# A helical minibinder against a nucleotidyl transferase domain

The starting design is an 87-residue helical minibinder that lays its first helix against the target, a polymerase nucleotidyl transferase domain-containing protein.

Target sequence: MLRVHKEIINEFRRLKDAKIVIFGSVARGNYGLDSDIDIAIISNNDVRERARKIADSIFAKYGKLVSLKFLNEEEFKKGKSPLVKEIRRGIIWKTR

Starting binder sequence: NYSARLLRMQIRVIFMLIKELKAKGKKVKSPAVTEFQELFSPKDAEEFDEMSDEEFRAVIKKRAKKYKDDAELVKKHEEIIKELKAQ

The two are predicted to dock like this:
């Protein structure tokens, strides 16, 4: 995972009512220069607008697209779709 | 698919940058920005997020007829973003 990926993911720490999970190619270390950064936002709150504003700021600053997926806690824990299973195997970005 | 997500993001970011410059008391005087604002509004940028890629591409095809393809429009938007950031 590149330093710029960590900087980008850290921008989402402003969502204090959400868990941030990195998944997809960045989480696997299998990414190209033009790969989106796949981020799942886990929250029981409506965080969509706040998260999208953060993604807009990231694009303006870094020229990088972030692909956002939104789940509530139950979907994250118990969901059975291939996408949700991939997200559950991702990297939980800890903020203490 | 990728170009549709990229175009939507560019449109949102251009309006965000215009708003930030205006909040700083700076004037946005550019033929490129004027042309952009003839094609799109801030409300459009929000509505585009709710559209499927197919719906969005149909809107772009109708409104941005002068551009040959998505790549040309992406490049134009890149130039606008660069200009706005240099302010």
């Amino acid at each position: 995972m590149l330093r710029v990926h960590k900087e980008i993911i850290n921008e989402f720490r402003r969502l204090k009512d959400a868990k941030i999970v990195i998944f997809g190619s960045v989480a696997r270390g299998n990414y190209g220069l033009d790969s989106d950064i796949d981020i799942a936002i886990i929250s029981n709150n409506d965080v969509r607008e706040r998260a999208r504003k953060i993604a807009d700021s990231i694009f303006a600053k870094y020229g990088k697209l972030v692909s956002l997926k939104f789940l509530n806690e139950e979907e994250f824990k118990k969901g059975k779709s291939p996408l949700v299973k991939e997200i559950r195997r991702g990297i939980i970005w800890k903020t203490r | 698919n990728y170009s549709a997500r990229l175009l939507r993001m560019q449109i949102r970011v251009i309006f965000m940058l215009i708003k930030e410059l205006k909040a700083k008391g700076k004037k946005v005087k550019s033929p490129a920005v004027t042309e952009f604002q003839e094609l799109f509004s801030p409300k459009d940028a929000e509505e585009f997020d709710e559209m499927s890629d197919e719906e969005f591409r149909a809107v772009i095809k109708k409104r941005a007829k002068k551009y040959k393809d998505d790549a040309e429009l992406v490049k134009k938007h890149e130039e606008i973003i660069k200009e706005l950031k240099a302010q």

Nothing here is a binding measurement: structures and outcomes alike are computed predictions.

Along binder helix 1, Tyr2, Leu6, Met9, Gln10, Val13 and Met16 cover a patch formed by target Asp56, Phe59, Ala60 and Leu65. Binder Arg5 and Arg12 make salt bridges with target Asp36 and Asp56, respectively. From helix 5, binder Lys85 hydrogen-bonds to the backbone of target Ala60.

Each candidate is made from, and compared with, the best design so far, called the reference. Replacements always refer to the binder.

## Helix 1 and the surrounding helices

What follows from R5Y/E50N? Binder Arg5 pairs with target Asp36, while Glu50, in helix 3, has no steady partner on the target.

Prediction: The modelled interface deteriorates sharply, and the binder has no reliable placement. Tyrosine cannot supply the positive charge that suits Asp36, a plausible cause, although the replacements are not tested separately.

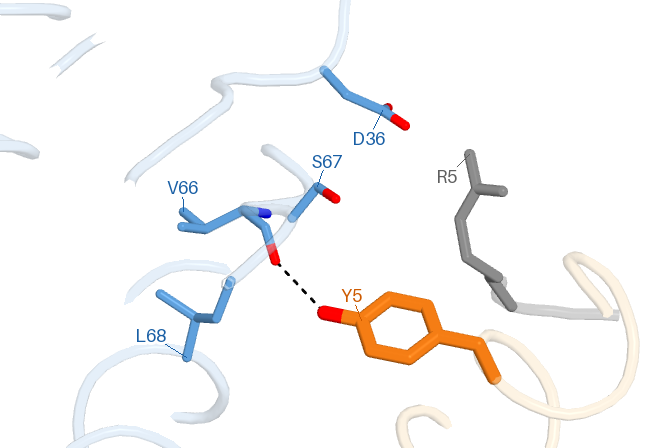
R5Y beside target Asp36, Val66, Ser67 and Leu68, with the old side chain gray, the new one orange and target residues blue. These views use one predicted model apiece and draw its polar contacts as dashes; the discussion ignores those that don't recur across predictions.

How does K62E/K76R fare? Neither binder Lys62, in helix 4, nor Lys76, in helix 5, keeps steady contact with the target.

Prediction: Predicted binding is greatly reduced, with no dependable bound arrangement. The contacts do not explain this result.

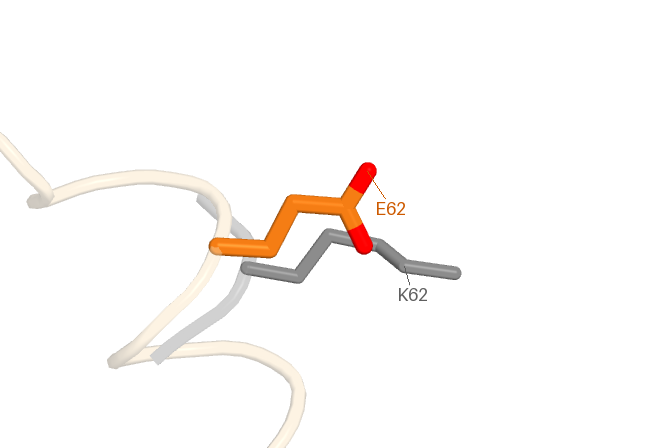
K62E, with no target residue near enough to be drawn.

What about E50D alone? It shortens an acidic helix 3 side chain that has no lasting contact with the target.

Prediction: Predicted binding is essentially unchanged, so the starting design remains the reference. Binder Asp50 also lacks a steady partner, and keeping the charge probably leaves little altered.

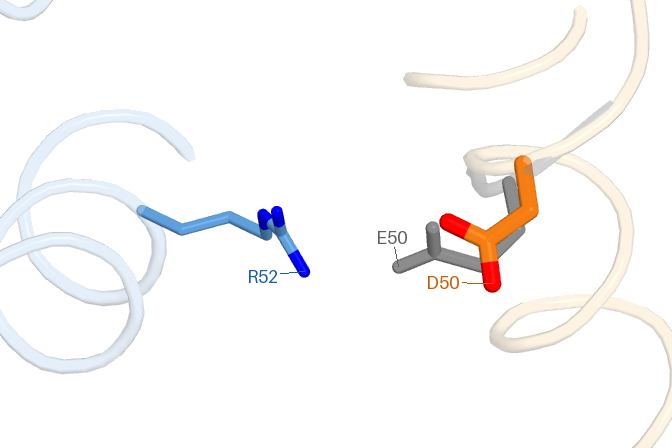
E50D near target Arg52.

## The patch around target Phe59

What does V13Y do? Binder Val13, in helix 1, rests against target Asp56, Phe59 and Ala60.

Prediction: The modelled interface deteriorates badly, leaving the binder's position uncertain. The likely problem is a large aromatic ring in a space that fits valine.

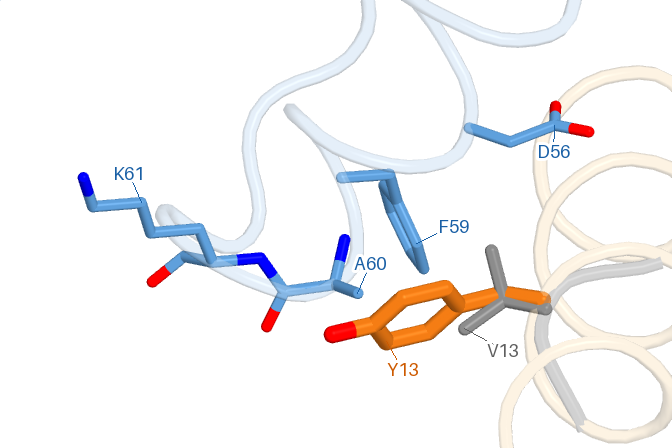
V13Y laid onto the reference pose, with target Asp56, Phe59, Ala60 and Lys61.

And V13I? It adds a single carbon to the same valine, at the same contact with target Asp56, Phe59 and Ala60.

Prediction: Again predicted binding is greatly reduced, and no convincing complex emerges. Isoleucine is hydrophobic and branched like valine, so both results suggest a tight limit on size.

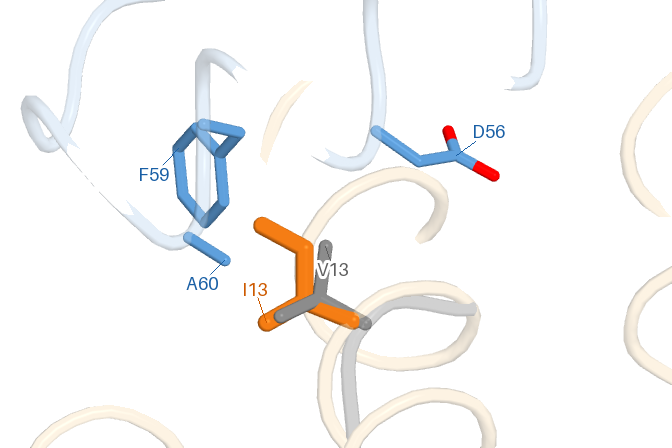
V13I laid onto the reference pose, with target Asp56, Phe59 and Ala60.

What is the effect of L6Q? Binder Leu6 lies against target Phe59 and Leu65.

Prediction: There is a large loss in predicted binding, and the binder finds no settled position. A polar amide is probably a poor substitute for leucine against these hydrophobic side chains.

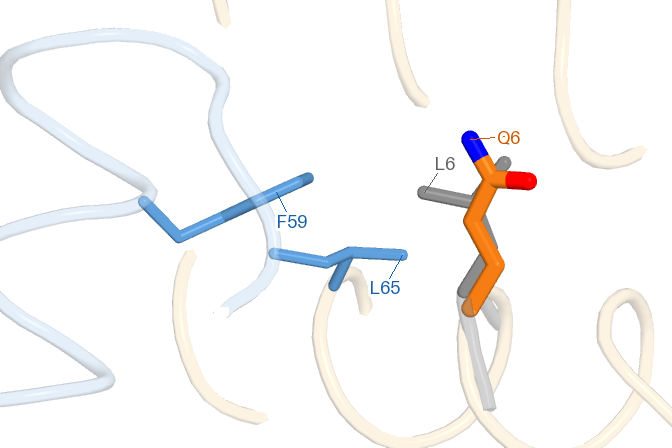
L6Q beside target Phe59 and Leu65.

Where does Q10A lead? One helical turn along, binder Gln10 leans on target Phe59.

Prediction: The modelled interface deteriorates severely, with no trustworthy pose. Glutamine can cover part of an aromatic ring despite its polar tip, and alanine is probably too short to do so.

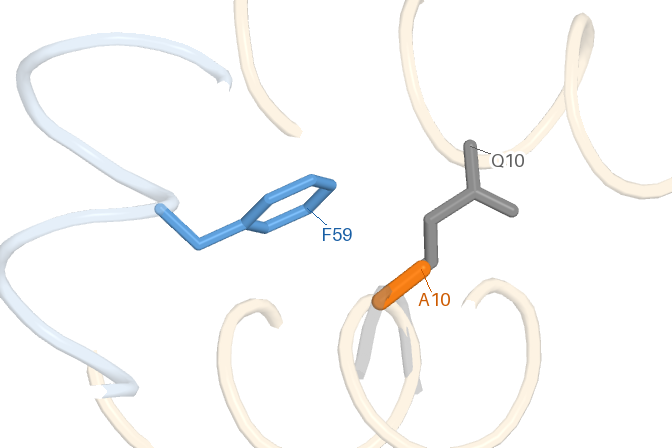
Q10A beside target Phe59.

## The contacts with target Asp36 and Asp56

What happens with R5K/R12Y? These helix 1 arginines form the salt bridges to target Asp36 and Asp56, respectively.

Prediction: Predicted binding is much reduced, and the docking becomes uncertain. Lysine keeps the charge but offers less reach and fewer hydrogen bonds, while tyrosine gives up the charge. Either could be responsible.

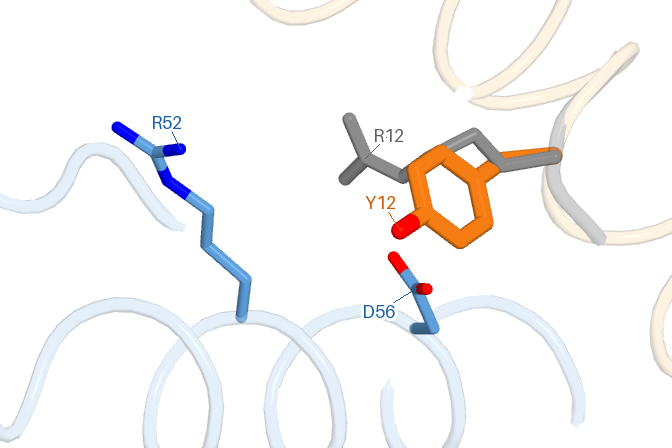
R12Y laid onto the reference pose, with target Arg52 and Asp56.

What comes of M9Q? Binder Met9, in the middle of the contact face, touches target Asp56, Phe59 and Leu65.

Prediction: The modelled interface improves, and this candidate becomes the reference. Gln9 keeps the packing against Phe59 and Leu65 and hydrogen-bonds to Asp56. New salt bridges also join binder Arg12 to target Glu49, and binder Glu50 to target Arg52. Glutamine, similar in length to methionine, seems to suit this boundary between hydrophobic and acidic surface.

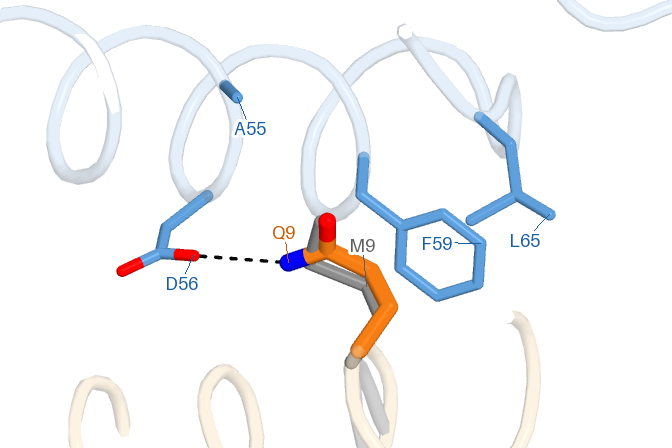
M9Q among target Ala55, Asp56, Phe59 and Leu65.

## The rim of the interface

How does K85R compare with the reference? Binder Lys85, in helix 5, donates a hydrogen bond to the backbone of target Ala60.

Prediction: Predicted binding is reduced. Arg85 keeps that bond and also presses against Ala60, but the salt bridges from binder Arg12 to target Glu49 and from binder Glu50 to target Arg52 disappear. The bulkier group may shift the binder enough to separate those pairs.

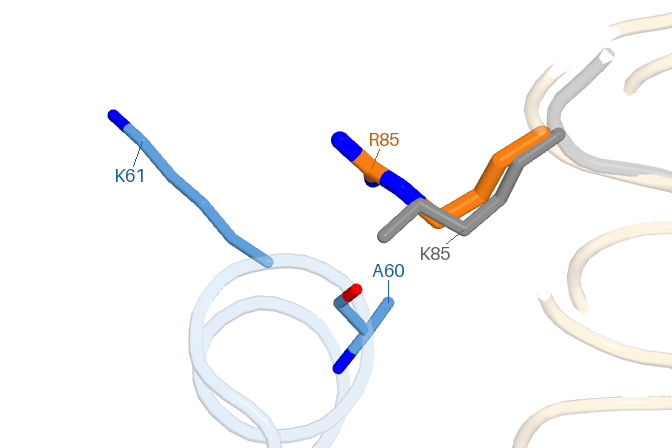
K85R beside target Ala60 and Lys61.

What does the combination L6W/K85R give? Binder Leu6 contacts target Phe59 and Leu65, while Lys85 bonds to the backbone of target Ala60.

Prediction: The modelled interface deteriorates, and the M9Q design stays the reference. Trp6 retains leucine's partners, Arg85 keeps its bond and touches target Ala60 and Lys61, and binder Arg5 gains a hydrogen bond to the backbone of target Val66. However, binder Tyr2 leaves target Leu65, and the same salt bridges vanish as with K85R alone. Tryptophan appears to fit the hydrophobic patch without making up for those losses.

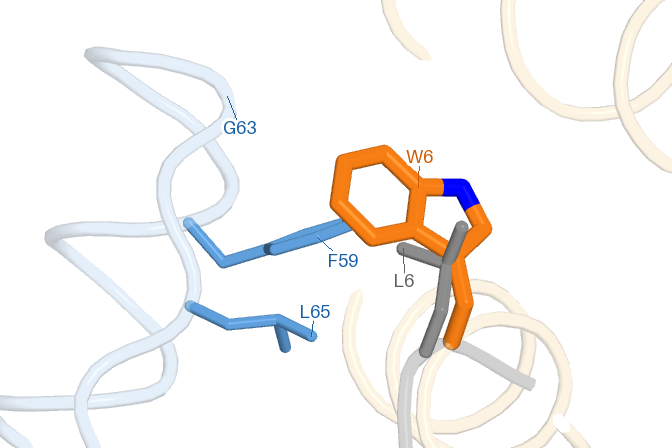
L6W beside target Phe59, Gly63 and Leu65.

What should we expect from M16Q? In the reference, binder Met16 lies across target Asp56 and Ser57, farther along helix 1.

Prediction: Predicted binding is heavily reduced, and the model cannot place the binder with confidence. Methionine's flexible nonpolar chain may cover this surface in a way an amide cannot. The same exchange thus has opposite effects at binder positions 9 and 16.

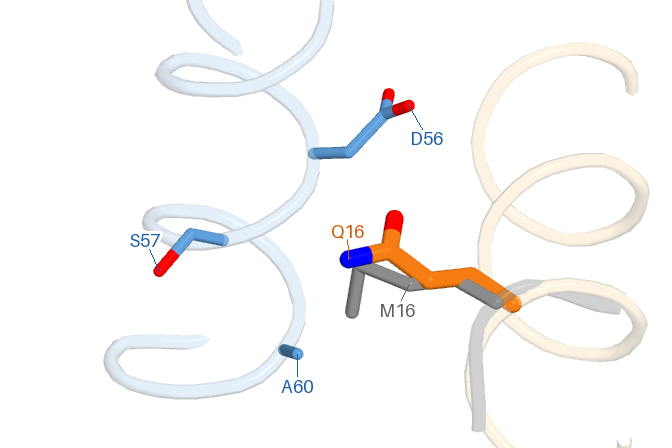
M16Q beside target Asp56, Ser57 and Ala60.

What results from R5S/I81T? Binder Arg5 pairs with target Asp36, and Ile81, in helix 5, only grazes target Phe59.

Prediction: The modelled interface deteriorates drastically, with no well-defined pose. Serine lacks the charge and length for the salt bridge, but threonine might also disturb the binder's own packing, so the cause remains open.

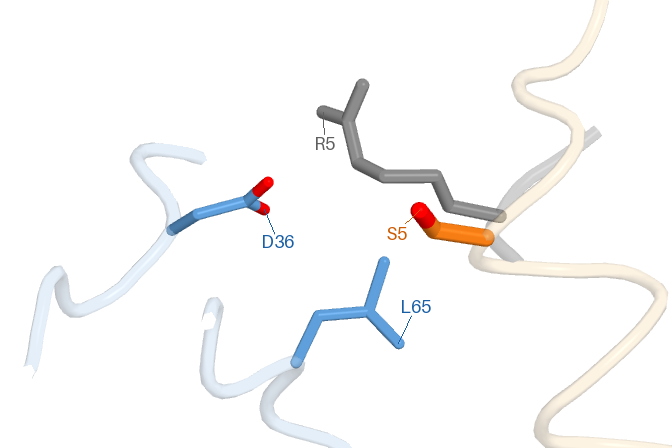
R5S near target Asp36 and Leu65.

## Target Arg52 and the neighbouring contacts

What does D49S/E50D bring? In helix 3, binder Asp49 just brushes target Arg52, and binder Glu50 forms a salt bridge with it.

Prediction: Predicted binding is improved, making this candidate the reference. Ser49 settles against Arg52, Asp50 keeps the salt bridge, and binder Arg12 now rests on Arg52 too. The shorter side chains may allow a closer approach. E50D alone was neutral, but that was before Gln9 and this bridge were present, so neither replacement can take sole credit.

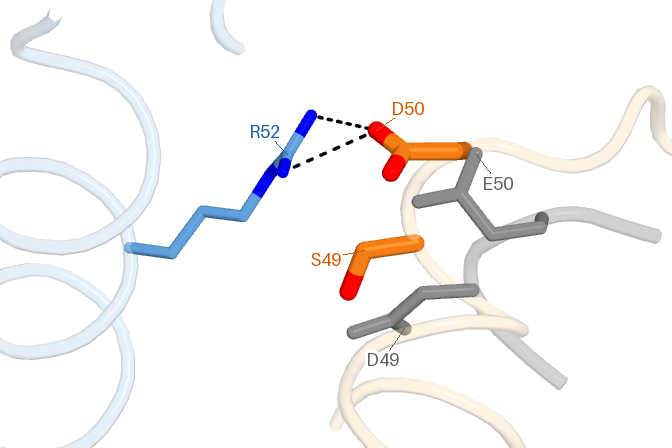
D49S/E50D beside target Arg52.

How about Q10R/D50M? Binder Gln10 touches target Phe59, and binder Asp50 pairs with target Arg52.

Prediction: A steep drop in predicted binding leaves no credible pose. Methionine cannot form the salt bridge, and arginine brings bulk and charge up to Phe59. Either or both may matter.

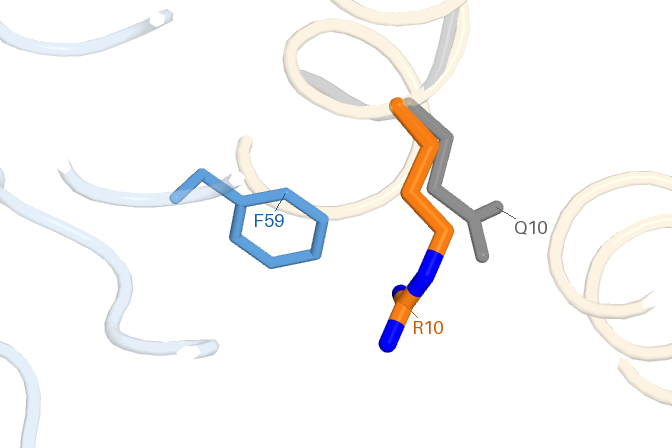
Q10R laid onto the reference pose, with target Phe59.

What is the outcome of R5V/R12S? Binder Arg5 bridges to target Asp36, while Arg12 bridges to target Glu49 and Asp56 and lies against Arg52 and Asp56.

Prediction: The modelled interface deteriorates greatly, and the reference stands. Val5 hardly reaches target Asp36 and Leu65, and Ser12 offers only a hydrogen bond to Asp56. Binder Glu46 no longer sits near the like-charged target Glu49, but that relief is probably small beside the lost salt bridges.

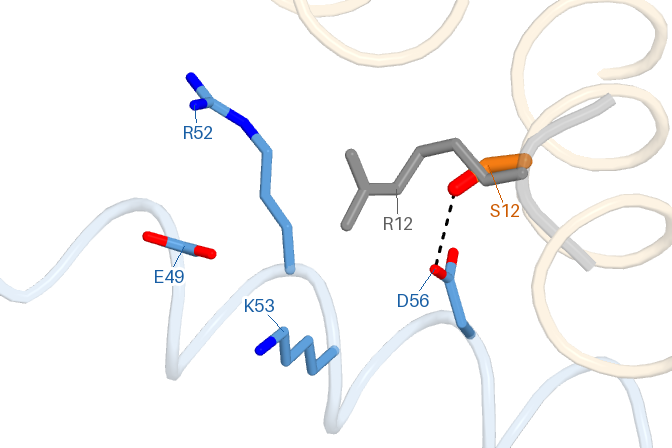
R12S with target Glu49, Arg52, Lys53 and Asp56.

## What this target wants

The best design carries M9Q/D49S/E50D. Its modelled interface is confident, and its predicted binding is greatly improved over the start.

Final binder sequence: NYSARLLRQQIRVIFMLIKELKAKGKKVKSPAVTEFQELFSPKDAEEFSDMSDEEFRAVIKKRAKKYKDDAELVKKHEEIIKELKAQ

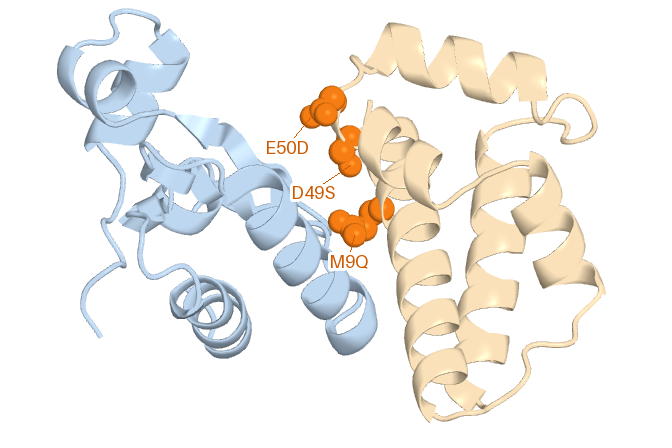
The final complex, with the target pale blue, the binder pale orange and the side chains that differ from the start as orange spheres.

The predictions favor a closely fitted helix 1 over target Phe59 and Leu65: hydrophobic leucine at binder position 6, glutamine at 10, compact valine at 13 and methionine at 16, with Tyr2 at the edge. At position 9 they favor glutamine, which combines packing with a hydrogen bond to target Asp56.

Around that patch, they favor complementary charges. Binder Arg5 faces target Asp36, and binder Arg12 faces target Glu49 and Asp56, although neither arginine is ever replaced alone. The small Ser49 and acidic Asp50 of the binder together suit target Arg52, and lysine is preferred to arginine at binder position 85.

The predictions argue against enlarging binder Val13, trimming Gln10 to alanine, putting glutamine at position 6 or 16, or giving up the salt bridges. Even replacements away from the interface call for care, as K62E/K76R shows.